# A Nanobody Against an Invasion Associated Locus B Family Protein

The most distinctive residue of this site is a strand glutamate set among nonpolar neighbors, a single negative charge beside leucine, valine and phenylalanine. The target is an invasion associated locus B family protein from Alphaproteobacteria, and the binder is a nanobody, a single antibody domain of 114 residues. Residues are numbered sequentially along each chain.

Target sequence: MTGDGFMRRALVTTGAAIVAMAAAGFAHAQDQTQDRVVNGERFGAWTVNCEALAVNETVCVLNQRLVRSADRVFLAEFLAFDNAGEPGAFLAARVPLGVHFPSGFSIRPDQESEDVLELAWQSCATDLCEALIPLDAEQIEALSAADGAIAGYRPRFGADPLVFRVDLTGLADGLAALARATGNADADAGAEDDDTDASDAQTDQ
Starting nanobody sequence: QVQLQESGGGLVQAGGSLRLSCAASGSDFTINVGGWYRQAPGKQREFVAISYGDGTKYAGSVKGRFTISRDNAKNTVYLQMNSLEPEDTAVYYCNVLHDFRFYWGQGTQVTVSA

The glutamate is Glu57 of the target, and in the starting design it forms a salt bridge with Arg101 in the binder's CDR3. Around it, binder Phe100 covers target Val59, Val61, Leu79 and Phe81, while Phe102 meets Asn83, Ala84 and Phe90. From CDR2, Tyr52 lies against a strand surface of Ala120, Leu132, Ile133 and Pro134, and Lys57 reaches Asp136 and Gln139. Framework Arg45 pairs with Glu86. All structures and binding effects described here are computed from models; none has been tested by experiment.

1. The first variant carries two edits, Lys57 to Asn in CDR2 and Arg101 to Lys in CDR3. Lys57 forms a salt bridge with target Asp136 and a hydrogen bond with Gln139; Arg101 forms the salt bridge with Glu57. The variant is predicted to bind better than the parent sequence, and both edits are carried forward. Asn57 keeps only a slight contact with Pro134, whereas Lys101 preserves the salt bridge and also rests against Glu57. The whole binder shifts a little. Lysine retains the positive charge that Glu57 calls for, but the contacts do not explain the gain, and neither edit can be credited alone.

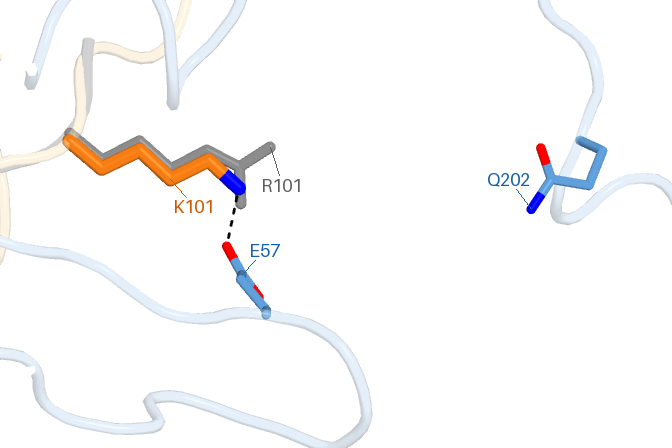
Arg101 to Lys in the binder, near target Glu57 and Gln202, with the old side chain in gray, the new one in orange and target residues in blue. The close-ups each come from a single predicted structure, whose polar contacts are dashed; the description keeps to bonds found in a majority of the models.

2. The next variant combines Ile50 to Val in CDR2 with Phe100 to Leu in CDR3. Ile50 sits against target Phe90 and Pro134, and Phe100 against Val61, Leu79 and Phe81. This variant is predicted to bind worse, so the parent sequence stands. Val50 is left with a faint contact to Pro134, and Leu100 reaches Val61 and Phe81 but no longer Leu79. Both new side chains are smaller, which probably leaves the nonpolar surface less well covered; the share of each edit is unknown.

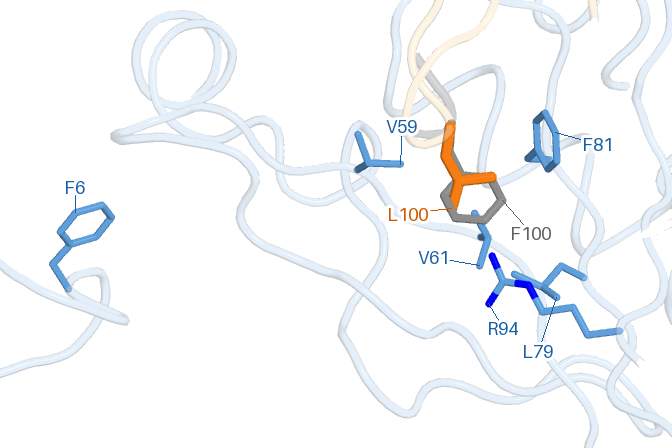
Phe100 to Leu in the binder, beside target Val59, Val61, Leu79 and Phe81.

3. Here Asn32 in CDR1 becomes Tyr and Asp99 in CDR3 becomes Ile. Asn32 contacts target Gln122, while Asp99 has only marginal contact with Leu53 and Val59. The pair is expected to reduce affinity, and neither edit is kept. Tyr32 touches Ser123 as well as Gln122, and Ile99 settles against Leu53, but framework Tyr37 loses its contact with Glu86. Added contact area evidently does not guarantee a better prediction, and the contacts do not show which edit is responsible.

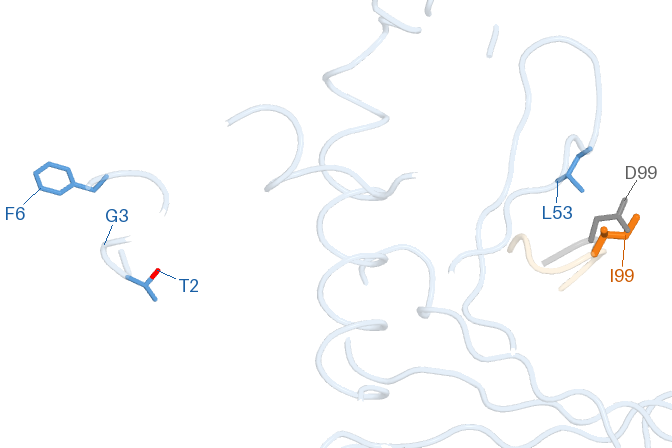
Asp99 to Ile in the binder, near target Leu53, Phe6, Gly3 and Thr2.

4. A single edit, Gly55 to Ser, alters the CDR2 loop where it comes near target Ala120 without engaging it closely. Predicted binding is essentially unchanged, and the parent sequence is retained. Ser55 has the same marginal contact with Ala120. A small side chain that gains no new partner would be expected to matter little.

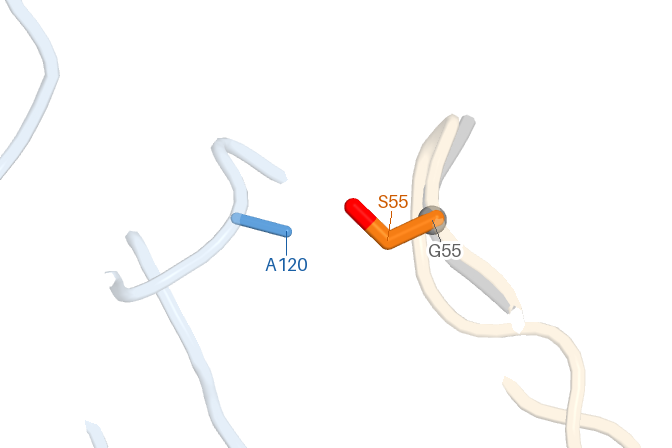
Gly55 to Ser in the binder, near target Ala120, with the old binder laid onto the new pose.

5. Two CDR2 edits come together in this variant: Ile50 to Val and Tyr52 to Arg. Ile50 contacts target Phe90 and Pro134, and Tyr52 covers Ala120, Leu132, Ile133 and Pro134. The variant is predicted to bind much worse and is set aside. The model no longer places the binder reliably, so no new contacts can be read. A charged arginine is a poor match for a largely nonpolar surface, which may contribute, though Val50 is present too.

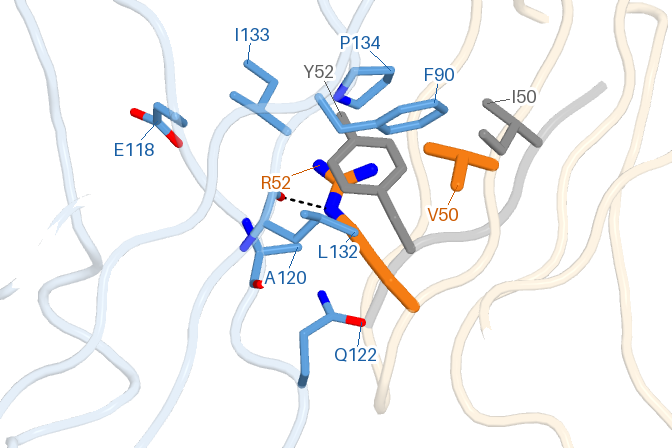
Tyr52 to Arg and Ile50 to Val in the binder, facing target Phe90, Ala120, Leu132, Ile133 and Pro134.

6. Phe102 to His is the only edit here. In CDR3, Phe102 lies against target Asn83, Ala84 and Phe90. The variant is predicted to bind better, and His102 joins the parent sequence. His102 meets the same three residues; the binder shifts slightly, Leu97 gains contact with Phe90, and Val33 loses its own. Histidine keeps an aromatic ring but is more polar, which may suit a patch that mixes Asn83 with Phe90.

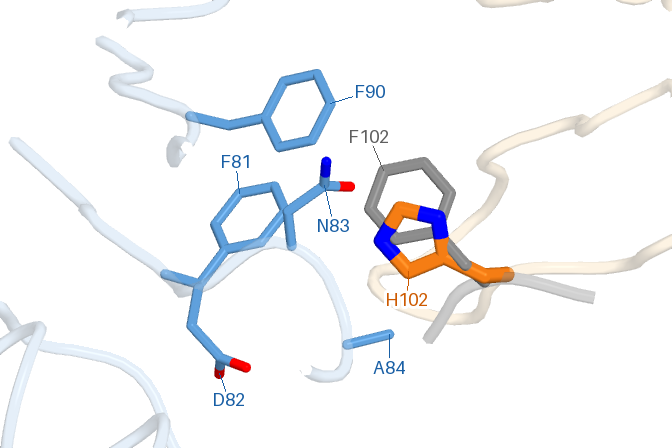
Phe102 to His in the binder, among target Asp82, Asn83, Ala84 and Phe90.

7. This variant pairs Asn57 to Lys, restoring the original residue, with Phe100 to Leu. Asn57 has little more than a glancing contact with target Pro134, while Phe100 covers Val59, Val61, Leu79 and Phe81. Together the edits are expected to enhance affinity, and both are carried forward. Lys57 forms a salt bridge with Asp136 and hydrogen bonds with Gln139 and the backbone of Pro134. Leu100 keeps Val59, Val61 and Phe81 but gives up Leu79. The regained charge pairing is a plausible source of the gain, though the binder also shifts and the edits are not separated.

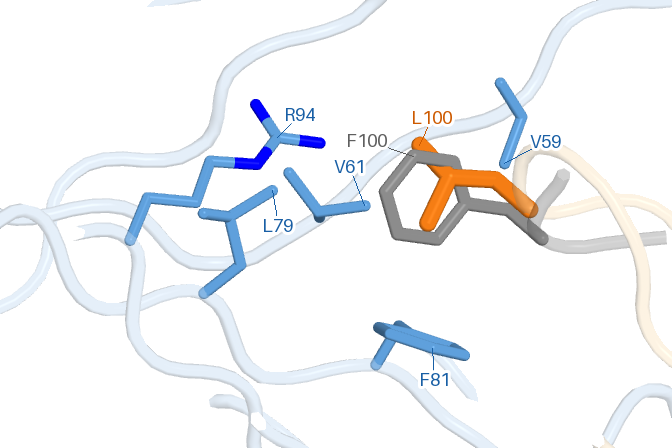
Phe100 to Leu in the binder, against target Val59, Val61, Leu79 and Phe81.

8. Leu97 to Tyr alters the CDR3 residue that touches target Phe81 and Phe90. This single edit is predicted to weaken binding, and Leu97 remains. Tyr97 still meets Phe81 and adds Leu132, but loses Phe90. Nearby, Leu100 gives up Val61 and Phe81, and Lys101 no longer rests against Glu57. The larger ring probably crowds a space that leucine fills without disturbing its neighbors.

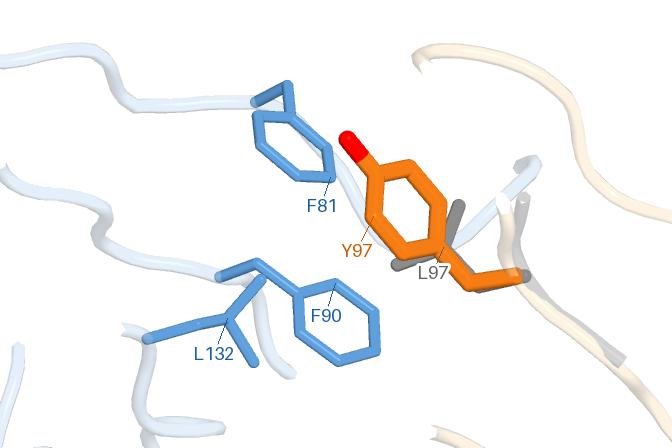
Leu97 to Tyr in the binder, near target Phe81, Phe90 and Leu132.

9. Tyr52 to Arg appears again, now with Leu100 to Ile. Tyr52 covers target Ala120, Leu132, Ile133 and Pro134; Leu100 contacts Val59, Val61 and Phe81. A large loss of affinity is predicted, and the parent sequence is unchanged. Again the model gives no dependable placement from which to read contacts. Arginine's charge remains a likely problem on this nonpolar surface, but the effect of Ile100 cannot be separated.

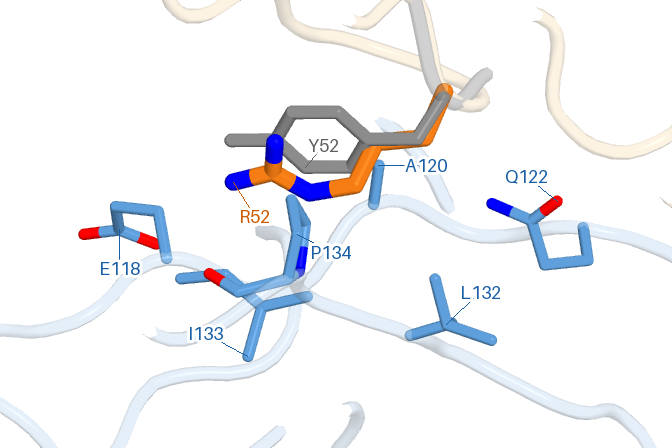
Tyr52 to Arg in the binder, facing target Ala120, Leu132, Ile133 and Pro134, with the variant laid onto the earlier pose.

10. Tyr52 to Asn is joined by Leu97 to Glu. The tyrosine has the same four partners as before, and Leu97 touches target Phe81 and Phe90. This variant is predicted to bind far worse than the parent sequence, which is kept. Its placement on the target is too uncertain to interpret. Both edits put polar or charged groups where nonpolar contacts had been, a plausible but unseparated cause.

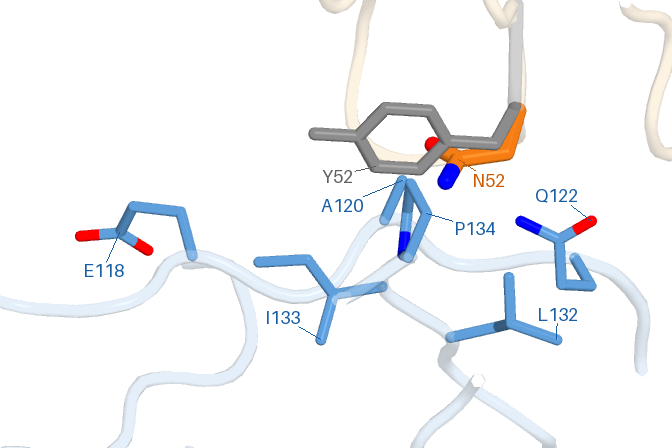
Tyr52 to Asn in the binder, facing target Ala120, Leu132, Ile133 and Pro134, with the variant laid onto the earlier pose.

11. In CDR2, Gly55 becomes Met and Lys57 becomes Tyr. Gly55 makes only marginal contact with target Ala120, whereas Lys57 engages Asp136, Gln139 and the backbone of Pro134. The variant is expected to bind much worse, and both edits are dropped. The binder adopts a different pose: Tyr57 contacts Phe81, Ala92, Gln122, Glu130 and Leu132, with a hydrogen bond to Glu130, while Met55 comes only loosely near Leu79, Arg94 and Glu130. Tyrosine cannot replace lysine's positive charge beside Asp136, which may help explain the lost arrangement.

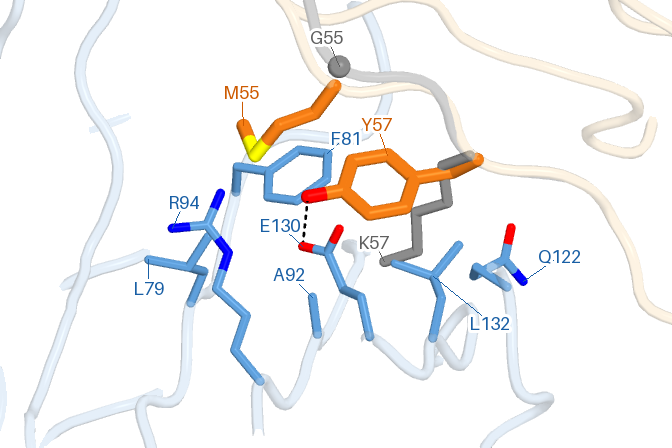
Lys57 to Tyr and Gly55 to Met in the binder, near target Phe81, Gln122, Glu130 and Leu132, with the old binder laid onto the new pose.

12. His102 to Asp changes the CDR3 residue that lies against target Asn83, Ala84 and Phe90. Predicted affinity falls sharply, and His102 stays. Asp102 retains only Ala84. It is smaller, negatively charged and without a ring, so it probably cannot replace the aromatic contact with Phe90.

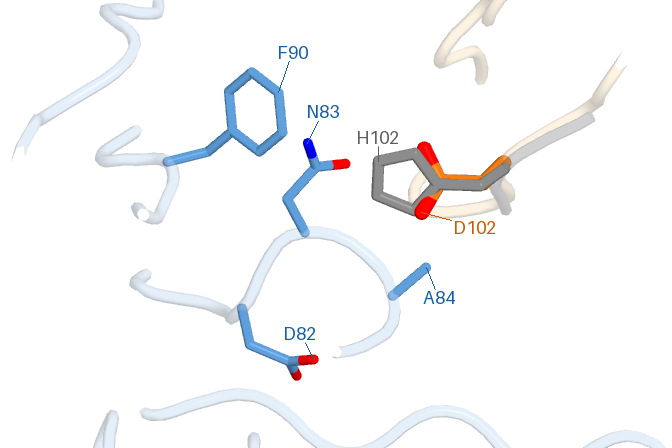
His102 to Asp in the binder, among target Asp82, Asn83, Ala84 and Phe90.

13. Tyr52 to Gln stands alone in this variant, removing the side chain that covers target Ala120, Leu132, Ile133 and Pro134. The variant is predicted to bind far worse, and Tyr52 remains. No reliable pose emerges, so the new contacts are unknown. Because nothing else changes, the predicted loss belongs to this edit; glutamine is polar and lacks the aromatic ring that the nonpolar surface seems to favor.

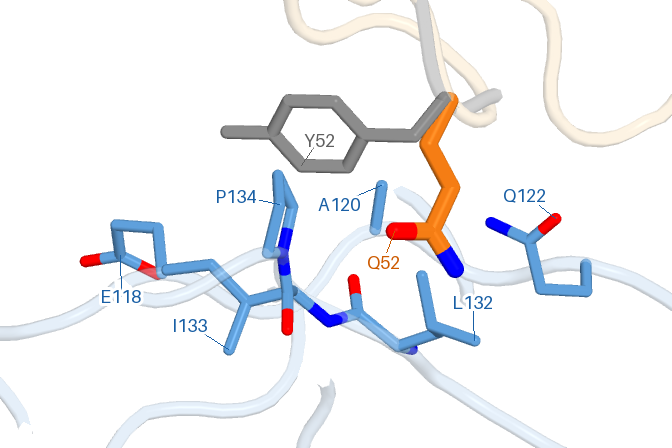
Tyr52 to Gln in the binder, facing target Ala120, Leu132, Ile133 and Pro134, with the variant laid onto the earlier pose.

14. Two CDR3 edits, Asp99 to Met and Lys101 to His, fall near target Leu53 and Glu57. Asp99 only brushes Leu53; Lys101 contacts Leu53 and holds a salt bridge with Glu57. Binding is predicted to be much worse, and neither edit is adopted. Met99 gains nothing appreciable, His101 has a hydrogen bond to Glu57 in place of the salt bridge, and Leu100 loses Val61. Histidine is a weaker source of positive charge than lysine, a likely but not isolated reason.

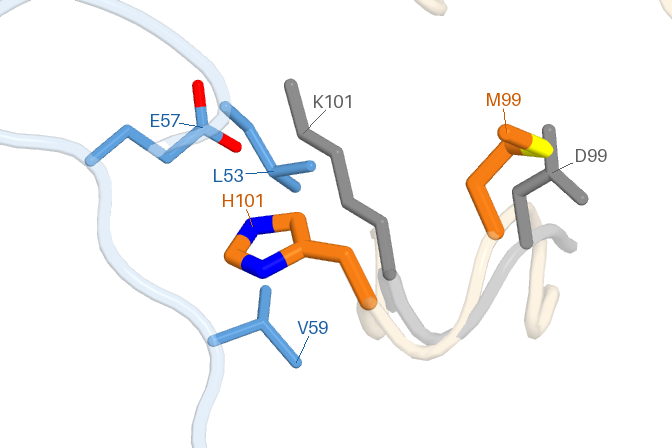
Lys101 to His and Asp99 to Met in the binder, near target Leu53, Glu57 and Val59.

15. Lys57 to Gly is combined with Leu100 to Val. Lys57 engages target Asp136, Gln139 and the Pro134 backbone; Leu100 contacts Val59, Val61 and Phe81. The pair is expected to reduce affinity, and the parent sequence holds. Gly57 has no lasting contact, Val100 keeps all three of its partners, and His102 gains a hydrogen bond to the Asp82 backbone as the binder shifts. The missing lysine is the clearest loss, but Asn57 made little contact in an earlier improved variant, so the cause stays uncertain.

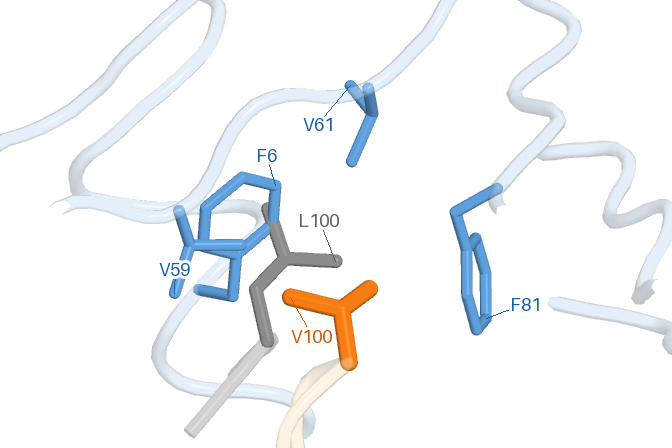
Leu100 to Val in the binder, near target Phe6, Val59, Val61 and Phe81.

16. Thr30 to Ser in CDR1 accompanies Lys101 to Arg in CDR3. Thr30 has no steady target contact, while Lys101 touches Leu53 and pairs with Glu57. Predicted binding is about the same, and the parent sequence is kept. Ser30 remains without a partner; Arg101 retains Leu53 and the salt bridge. Either positive side chain appears able to satisfy Glu57.

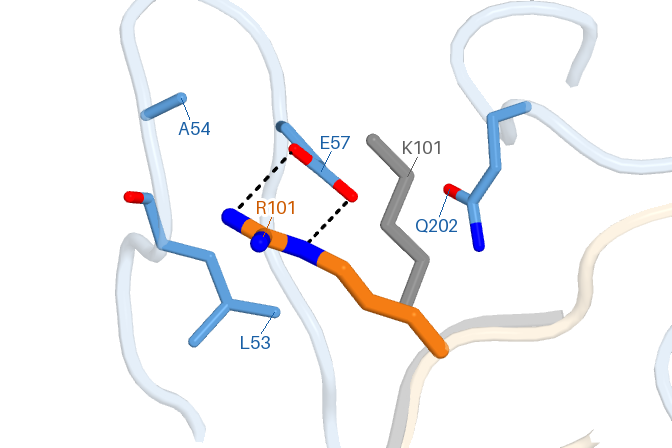
Lys101 to Arg in the binder, near target Leu53, Ala54, Glu57 and Gln202.

The best design overall is the parent sequence established by the seventh variant. It differs from the start at three adjacent CDR3 positions, with Leu100, Lys101 and His102, and is predicted to bind much better than the starting design.

Best nanobody sequence: QVQLQESGGGLVQAGGSLRLSCAASGSDFTINVGGWYRQAPGKQREFVAISYGDGTKYAGSVKGRFTISRDNAKNTVYLQMNSLEPEDTAVYYCNVLHDLKHYWGQGTQVTVSA

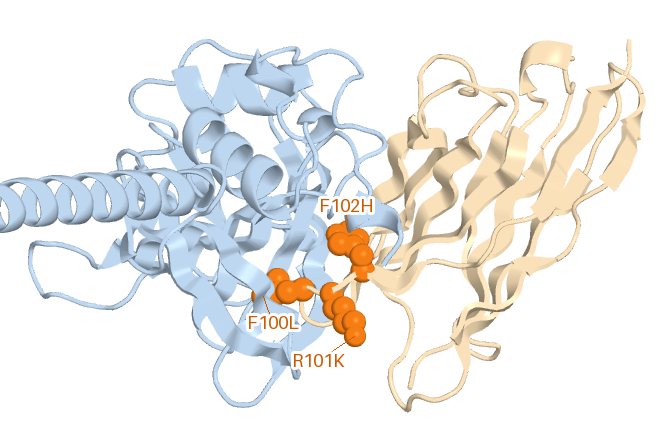
The whole complex, with the target in pale blue, the nanobody in pale orange and the side chains that differ from the start shown as orange spheres.

What this target wants, as far as the predictions show, is an aromatic and nonpolar core with charges placed at its edges. Position 52 carries the clearest requirement. Tyrosine covers Ala120, Leu132, Ile133 and Pro134, and every variant with arginine, asparagine or glutamine there is predicted to be far worse; glutamine shows this on its own. Position 102 favors an aromatic side chain near Asn83, Ala84 and Phe90, with histidine preferred to phenylalanine and aspartate strongly disfavored. Position 97 favors leucine over the bulkier tyrosine.

Position 101 favors a positive charge opposite Glu57. Lysine and arginine look interchangeable, while histidine appears in a much poorer variant alongside another edit. Lysine at position 57 suits Asp136 and Gln139, and its return accompanies a predicted gain, yet its earlier replacement by asparagine did too, so its value is supported but not settled. At position 100, leucine belongs to the best design but also to a poorer variant, and neither valine nor isoleucine was tried alone. Ile50 is best left in place, with similar caution, since valine there was tried only beside other edits.

The predictions therefore favor keeping Tyr52 and Leu97, an aromatic residue at 102 and a positive charge at 101. They advise against polar replacements at 52 or a negative charge at 102, and against assuming that more contacts bring stronger predicted binding.